Biochemist: How does the starting minibinder sit on this Bys1 family protein from Mycosphaerellaceae?

Target: MQPTSMLLTLLGLSTYTSASSLQINNYCTDSLWTTLTSPSQPFAEPFEIPSGVANISDISGSGNSLGVTFSKDYYAENTPKLVLGFTSVNGRLWWSLGDISGDPFKGKAFNVTTPDHDGKDVCGDAVGVDGENHNCDEGDFTLTFNPCFE

Starting binder: SELLEEVLEEAKKLLEENGINPEKIIKILEMPFIPETIPKEDKELQEEFKKEIIDAFKELIEQLKKEQEEKNQ

Predicted complex (target, then binder):
Amino acid sequence: MQPTSMLLTLLGLSTYTSASSLQINNYCTDSLWTTLTSPSQPFAEPFEIPSGVANISDISGSGNSLGVTFSKDYYAENTPKLVLGFTSVNGRLWWSLGDISGDPFKGKAFNVTTPDHDGKDVCGDAVGVDGENHNCDEGDFTLTFNPCFE
Amino acid sequence: SELLEEVLEEAKKLLEENGINPEKIIKILEMPFIPETIPKEDKELQEEFKKEIIDAFKELIEQLKKEQEEKNQ
Repeated sequence: MQPTSMLLTLLGLSTYTSASSLQINNYCTDSLWTTLTSPSQPFAEPFEIPSGVANISDISGSGNSLGVTFSKDYYAENTPKLVLGFTSVNGRLWWSLGDISGDPFKGKAFNVTTPDHDGKDVCGDAVGVDGENHNCDEGDFTLTFNPCFE
Repeated sequence: SELLEEVLEEAKKLLEENGINPEKIIKILEMPFIPETIPKEDKELQEEFKKEIIDAFKELIEQLKKEQEEKNQ
């Protein structure tokens, strides 16, 4: 067994990137479609999250956008979409909410939370589009979108 | 804000110079929201964000031109 070289390589890649995670918990009765983009990749295929399913991704970089729709036709002109923007840079996270072509969750509950291991929101929270640019030091917490949370 | 206005104006100009309707593309790419999370006090990050976006539009335009030239063979 040659654990020394392989262990150093694995530890360097896997255990302490320290970036916060992005999580989407689909509590709705319908599928949601998510489109995750960045300045260097401004086009992405919408990804389906079925009812009752969660999706988790790593956060890194600046100018990122998670677009959320009830339709796979994300790029159709009049598709209502909720957008969670986020930037993770120099040990700080910024995040904000907005909508384009209408809020798809109007009349429905949703929130964004930032729970740490103890379930405490350490980077603020939002119920609905609040017009704030939230920010905090990065840490071991999850930027969590909870649509249809009732 | 100022970063959003700069990026949008430059992107619109670039698209129009190449015969592409900018209004639809910019709306679809969620440009109104992305710059809000770029910290105002970090000018280097603002410039890098602008550059990345503009370079992405340049690449898109070059790809569209290639496709048009291949059709015209």

Structural biologist: All structures and binding effects here are computed estimates, untested by experiment. A binder loop lies across the target's strands, where binder T37 rests against target G85, F86, W94 and W95 and hydrogen-bonds to target T87. The binder's second and third helices cover target loop residues including P39, P42 and F43. Each candidate is compared with the parent sequence, the best design so far.

Biochemist: How do the binder mutations F33→R and T37→Y compare with the start?

Structural biologist: They probably underperform it. Binder F33 only grazes target V83 and I100, while binder T37 sits close against the strands. The candidate has no reliable pose, but tyrosine may be too large for threonine's space.

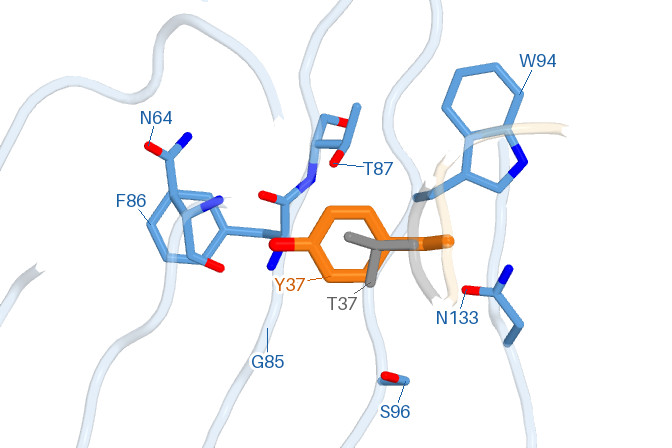
Binder T37→Y overlaid on the earlier pose near target F86, T87 and W94, with the old side chain gray, the new orange and the target blue. Each close-up shows one of several predicted models, with close polar atoms joined by dashes; the text follows the consensus of the predictions, so the two can differ.

Biochemist: I'm worried L29→R with E52→R might wreck binding. Should I be?

Structural biologist: Yes, binding is predicted to worsen. Binder L29 lies against target P42 and F43, and binder E52 brushes target P39. The arginines' placement is uncertain, though charge plausibly suits this nonpolar patch poorly.

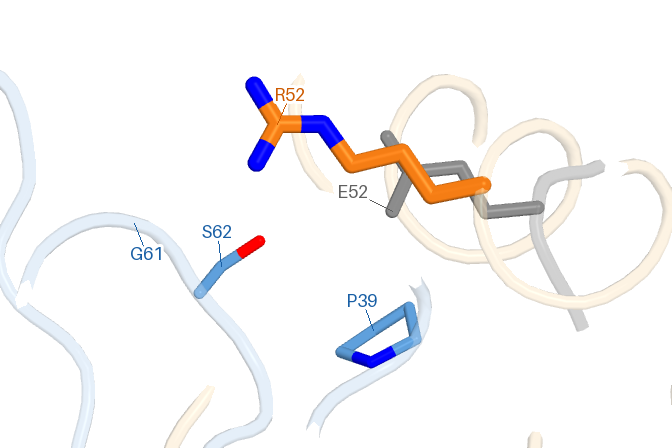
Binder E52→R with target P39, G61 and S62.

Biochemist: Does E30→L with A56→P reduce affinity?

Structural biologist: Yes, predicted affinity falls, and no clear pose emerges. Binder E30 has no lasting contact, but binder A56 meets target P42. Proline lacks a backbone amide hydrogen and may distort the third helix.

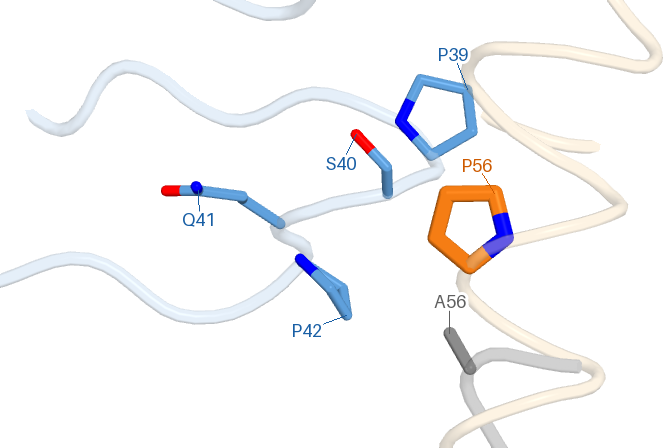
Binder A56→P overlaid on the earlier pose near target P39 and P42.

Biochemist: Rate E30→M with E36→R as positive, negative or null for affinity.

Structural biologist: Negative, the prediction suggests. Of the two, only binder E36 has a steady contact, a backbone hydrogen bond to target N133. Arginine could make that too, and without a dependable pose the contacts leave the decline unexplained.

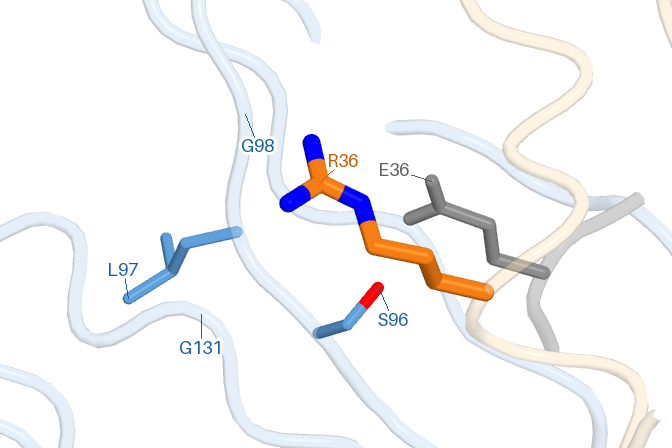
Binder E36→R with target S96, L97 and G98.

Biochemist: Could you say whether the binder attaches better after P39→I and L45→V?

Structural biologist: It is expected to attach less well. Binder P39 rests on target W94, and binder L45 on target S62 and V89. The new contacts are unresolved; losing proline may loosen the loop, and valine may fall short.

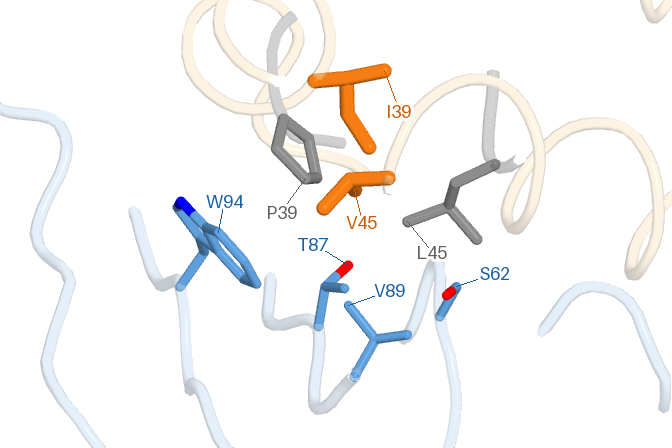
Binder P39→I and L45→V with target S62, V89 and W94.

Biochemist: Evaluate M31→D with I34→A against the parent sequence.

Structural biologist: This candidate probably outperforms it, and replaces it. Binder M31 has no steady partner, whereas D31 forms a salt bridge with target K81 and touches target I100. Binder I34 contacts target G63 and S65; A34 meets target G63 and G85, with a backbone-to-backbone hydrogen bond to the former. Charge pairing, a closer loop, or both could be responsible.

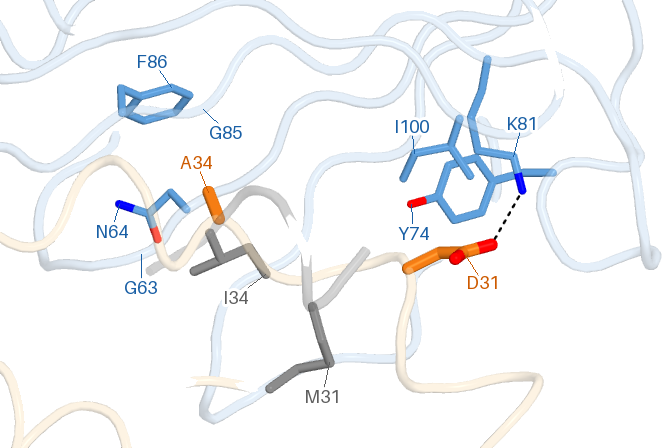
Binder M31→D and I34→A with target G63, K81, G85 and I100.

Biochemist: Should I worry about L29→V with P32→D?

Structural biologist: No, they are predicted to enhance binding, and both carry forward. Binder V29 keeps leucine's contact with target F43 but loses target P42. Binder P32 touches target T37 and P42, hydrogen-bonding to the former through its backbone; D32 merely skims these and target Y74. Binder D31's salt bridge and A34's backbone bond also disappear, so the contacts don't explain the gain.

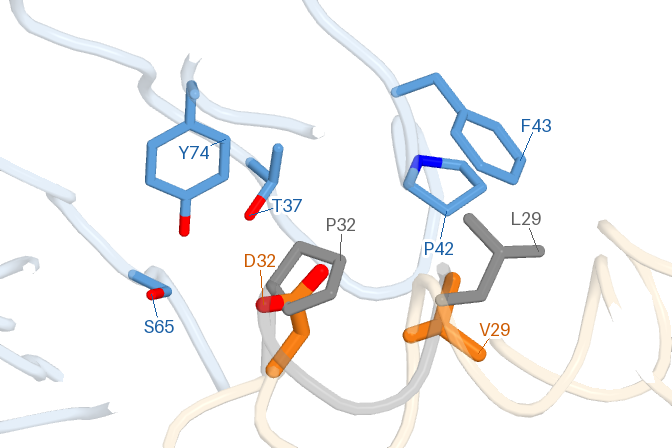
Binder L29→V and P32→D with target T37, P42, F43 and Y74.

Biochemist: Does A34→L with T37→M lower affinity?

Structural biologist: Yes, predicted affinity drops sharply. Binder A34 and T37 both lie against target G85, and threonine hydrogen-bonds to target T87. No convincing pose remains, perhaps because longer side chains lift the loop off the strands.

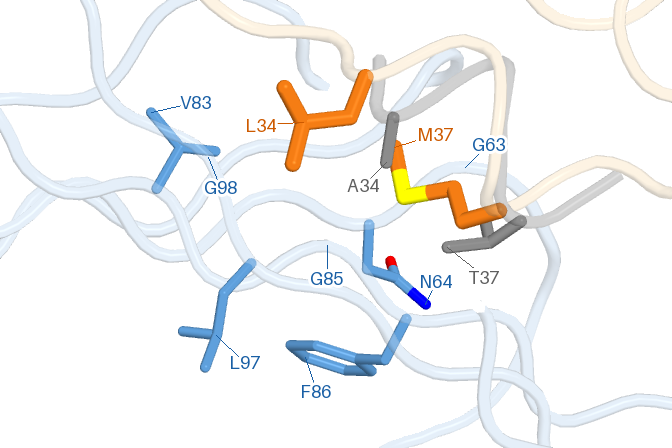
Binder A34→L and T37→M with target G63, G85 and F86.

Biochemist: How would you rate I38→T with I53→V?

Structural biologist: Negative, most likely. Binder I38 presses against target S62 and T87, which the smaller, polar threonine hardly reaches. Binder V53 retains isoleucine's contact with target P39. Although binder D31 regains its salt bridge, binder A34 leaves target G63 and G85, suggesting a less well seated loop.

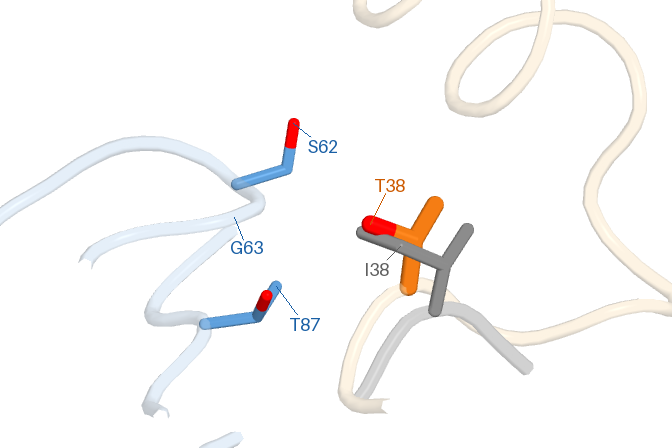
Binder I38→T with target S62, G63 and T87.

Biochemist: Does the binder attach better after A34→K and T37→V?

Structural biologist: Yes, far better in the prediction, making this the parent sequence. Binder K34 gives up alanine's contact with target G63 and stretches over target V83, G85, S96 and L97. Binder V37 keeps threonine's packing, adds target S96 and bonds to target T87 through its backbone. Valine resembles threonine with a methyl replacing the hydroxyl, which may suit these aromatic surroundings. Binder D32 also gains hydrogen bonds to target S65 and Y74.

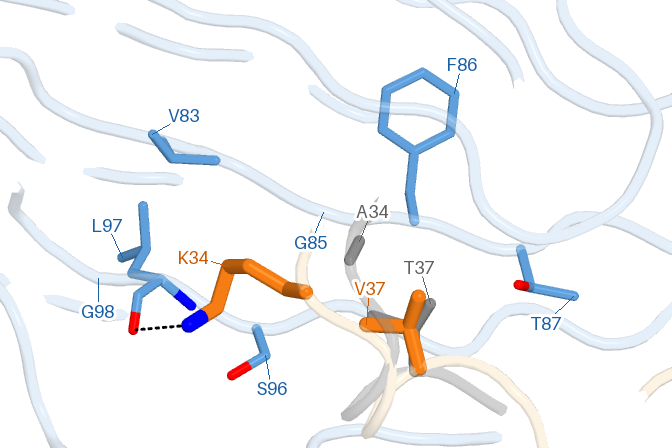
Binder A34→K and T37→V with target V83, G85, T87 and S96.

Biochemist: Evaluate E52→K with I53→R.

Structural biologist: They probably underperform the parent sequence by a wide margin. Binder E52 lies against target P39 and S40, and binder I53 against that same proline. The candidate cannot be placed reliably; long, positive side chains may cover the proline ring poorly.

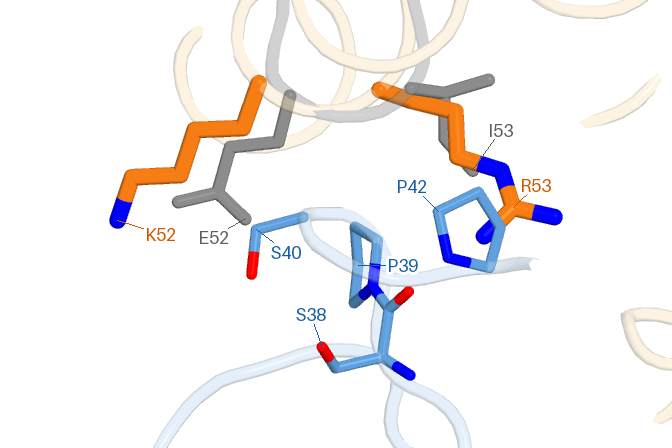
Binder E52→K and I53→R overlaid on the earlier pose near target P39 and S40.

Biochemist: Is E52→V with A56→V cause for worry?

Structural biologist: Yes, binding is predicted to worsen greatly, with no settled pose. Valine may not reach target P39 and S40 as binder E52 does, and may crowd target P42 where binder A56 fits. Its branching near the backbone also tends to disfavor helices.

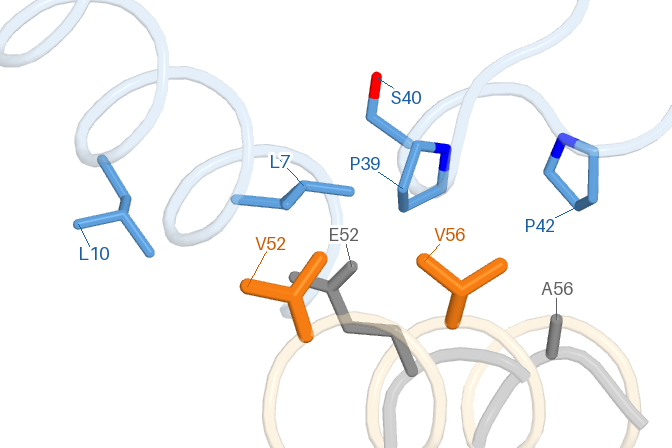
Binder E52→V and A56→V with target P39, S40 and P42.

Biochemist: Does K34→A reduce affinity?

Structural biologist: No, it raises predicted affinity, and is kept. Lysine's packing on the target strands gives way to a glancing contact with target I100, so contacts don't account for the improvement. This candidate differs from the parent sequence before A34→K only by T37→V, which isolates valine as the source of that earlier gain.

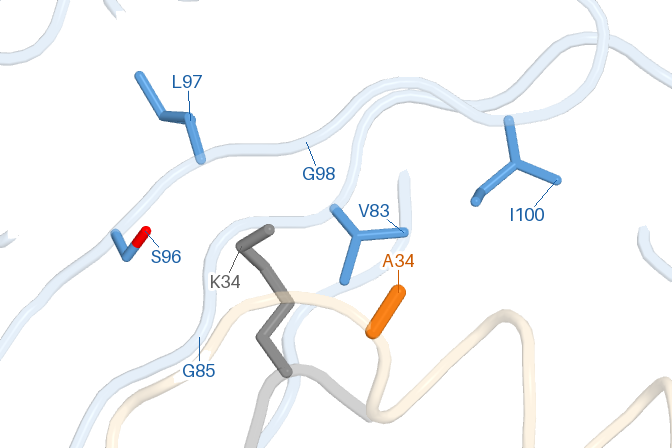
Binder K34→A with target V83, S96, L97 and I100.

Biochemist: Is I28→V with A56→L positive, negative or null?

Structural biologist: Strongly negative, most likely. Binder V28 keeps target Y75 and adds target F43, and binder L56 still meets target P42. However, binder I25 and V29 lose target F43, and binder F33 loses target P42. Leucine may wedge the surfaces apart, though neither mutation is isolated.

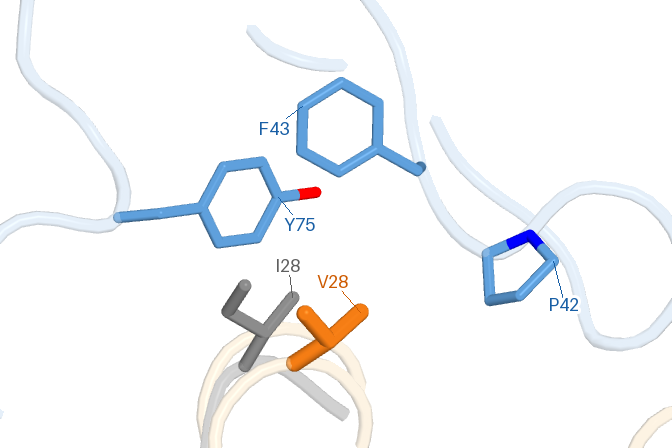
Binder I28→V with target P42, F43 and Y75.

Biochemist: Could you say whether F33→I improves attachment?

Structural biologist: The binder is expected to attach far less well. In the parent sequence, binder F33 now nestles among target T37, S38, P39, P42 and S65. Isoleucine holds no steady contact, and binder P35 loses target V83 and S96. The site apparently needs the ring's reach and flat shape, beyond simple hydrophobicity.

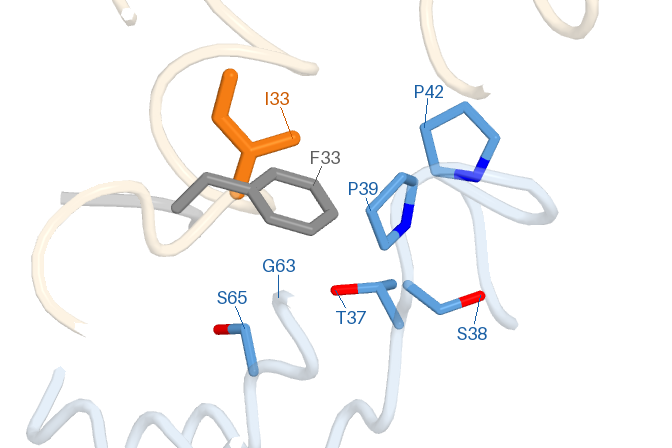
Binder F33→I with target T37, P39, P42 and S65.

Biochemist: How does F33→L with V37→R compare?

Structural biologist: It probably falls far below the parent sequence, and its pose is uncertain. Leucine removes that same ring, while arginine brings bulk and charge to where binder V37 fits against target G85, F86 and W95. Either could be damaging.

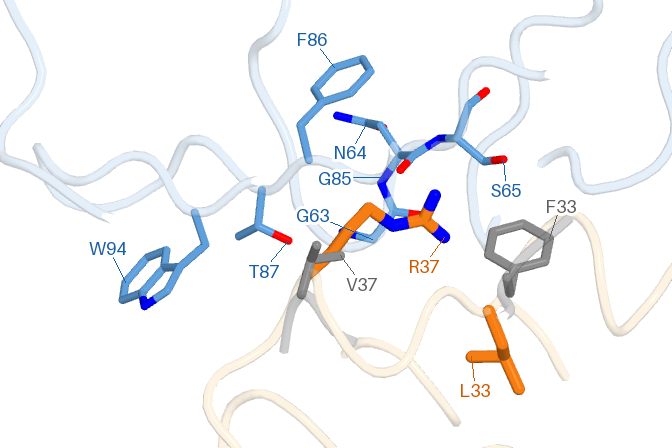
Binder F33→L and V37→R overlaid on the earlier pose near target S65, G85 and F86.

Biochemist: Should I worry that F57→Y with L60→V harms binding?

Structural biologist: Yes, predicted binding is much weaker. Binder F57 and L60 both touch target F43, and neither replacement keeps a stable target contact. Tyrosine's hydroxyl and valine's shorter reach may disrupt this nonpolar cluster.

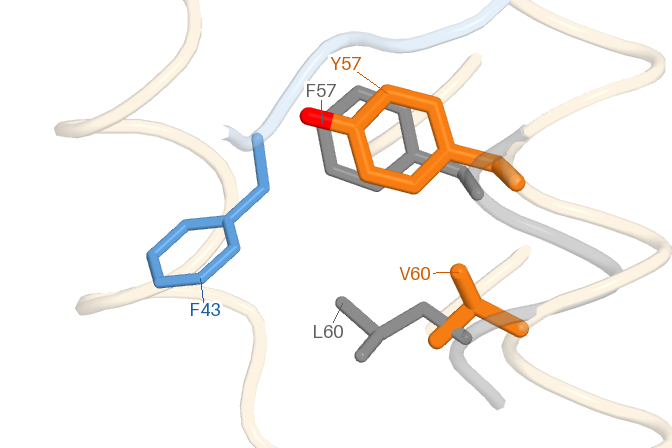
Binder F57→Y and L60→V with target F43.

Biochemist: Which candidate is best overall?

Structural biologist: The one carrying L29→V, M31→D, P32→D, I34→A and T37→V. It ranks far above the start, with a confidently predicted interface.

Final binder: SELLEEVLEEAKKLLEENGINPEKIIKIVEDDFAPEVIPKEDKELQEEFKKEIIDAFKELIEQLKKEQEEKNQ

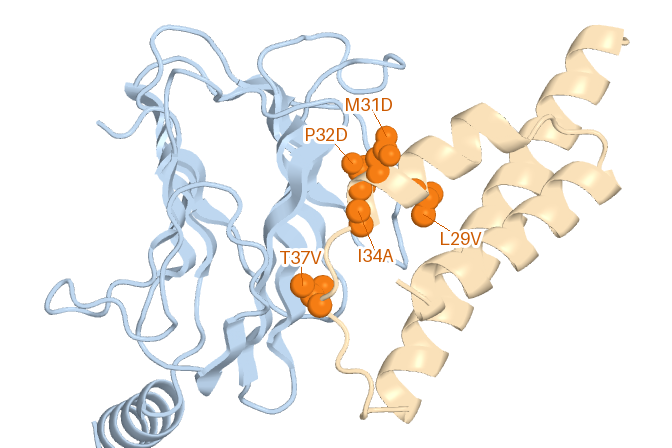
The final complex, with the target pale blue, the binder pale orange and side chains that differ from the start as orange spheres.

Biochemist: What does this target want from a binder?

Structural biologist: The predictions favor compact, nonpolar valine at binder position 37 against the target strands, phenylalanine at 33 beside target P39 and P42, and alanine over lysine at 34. Those preferences are individually isolated; the rest draw on contacts and paired mutations.

The models also favor hydrophobic binder residues I25, V29, F57 and L60 around target F43, small binder A56 against target P42, and binder E52 and I53 over target P39. Binder D32 supplies hydrogen bonds to target S65 and Y74, while binder I38 and P39 seat the loop on target S62 and W94. In the binder, the predictions argue against long or bulky residues at 37, larger residues or proline at 56, positive charges at 52 and 53, and losing the ring at 33.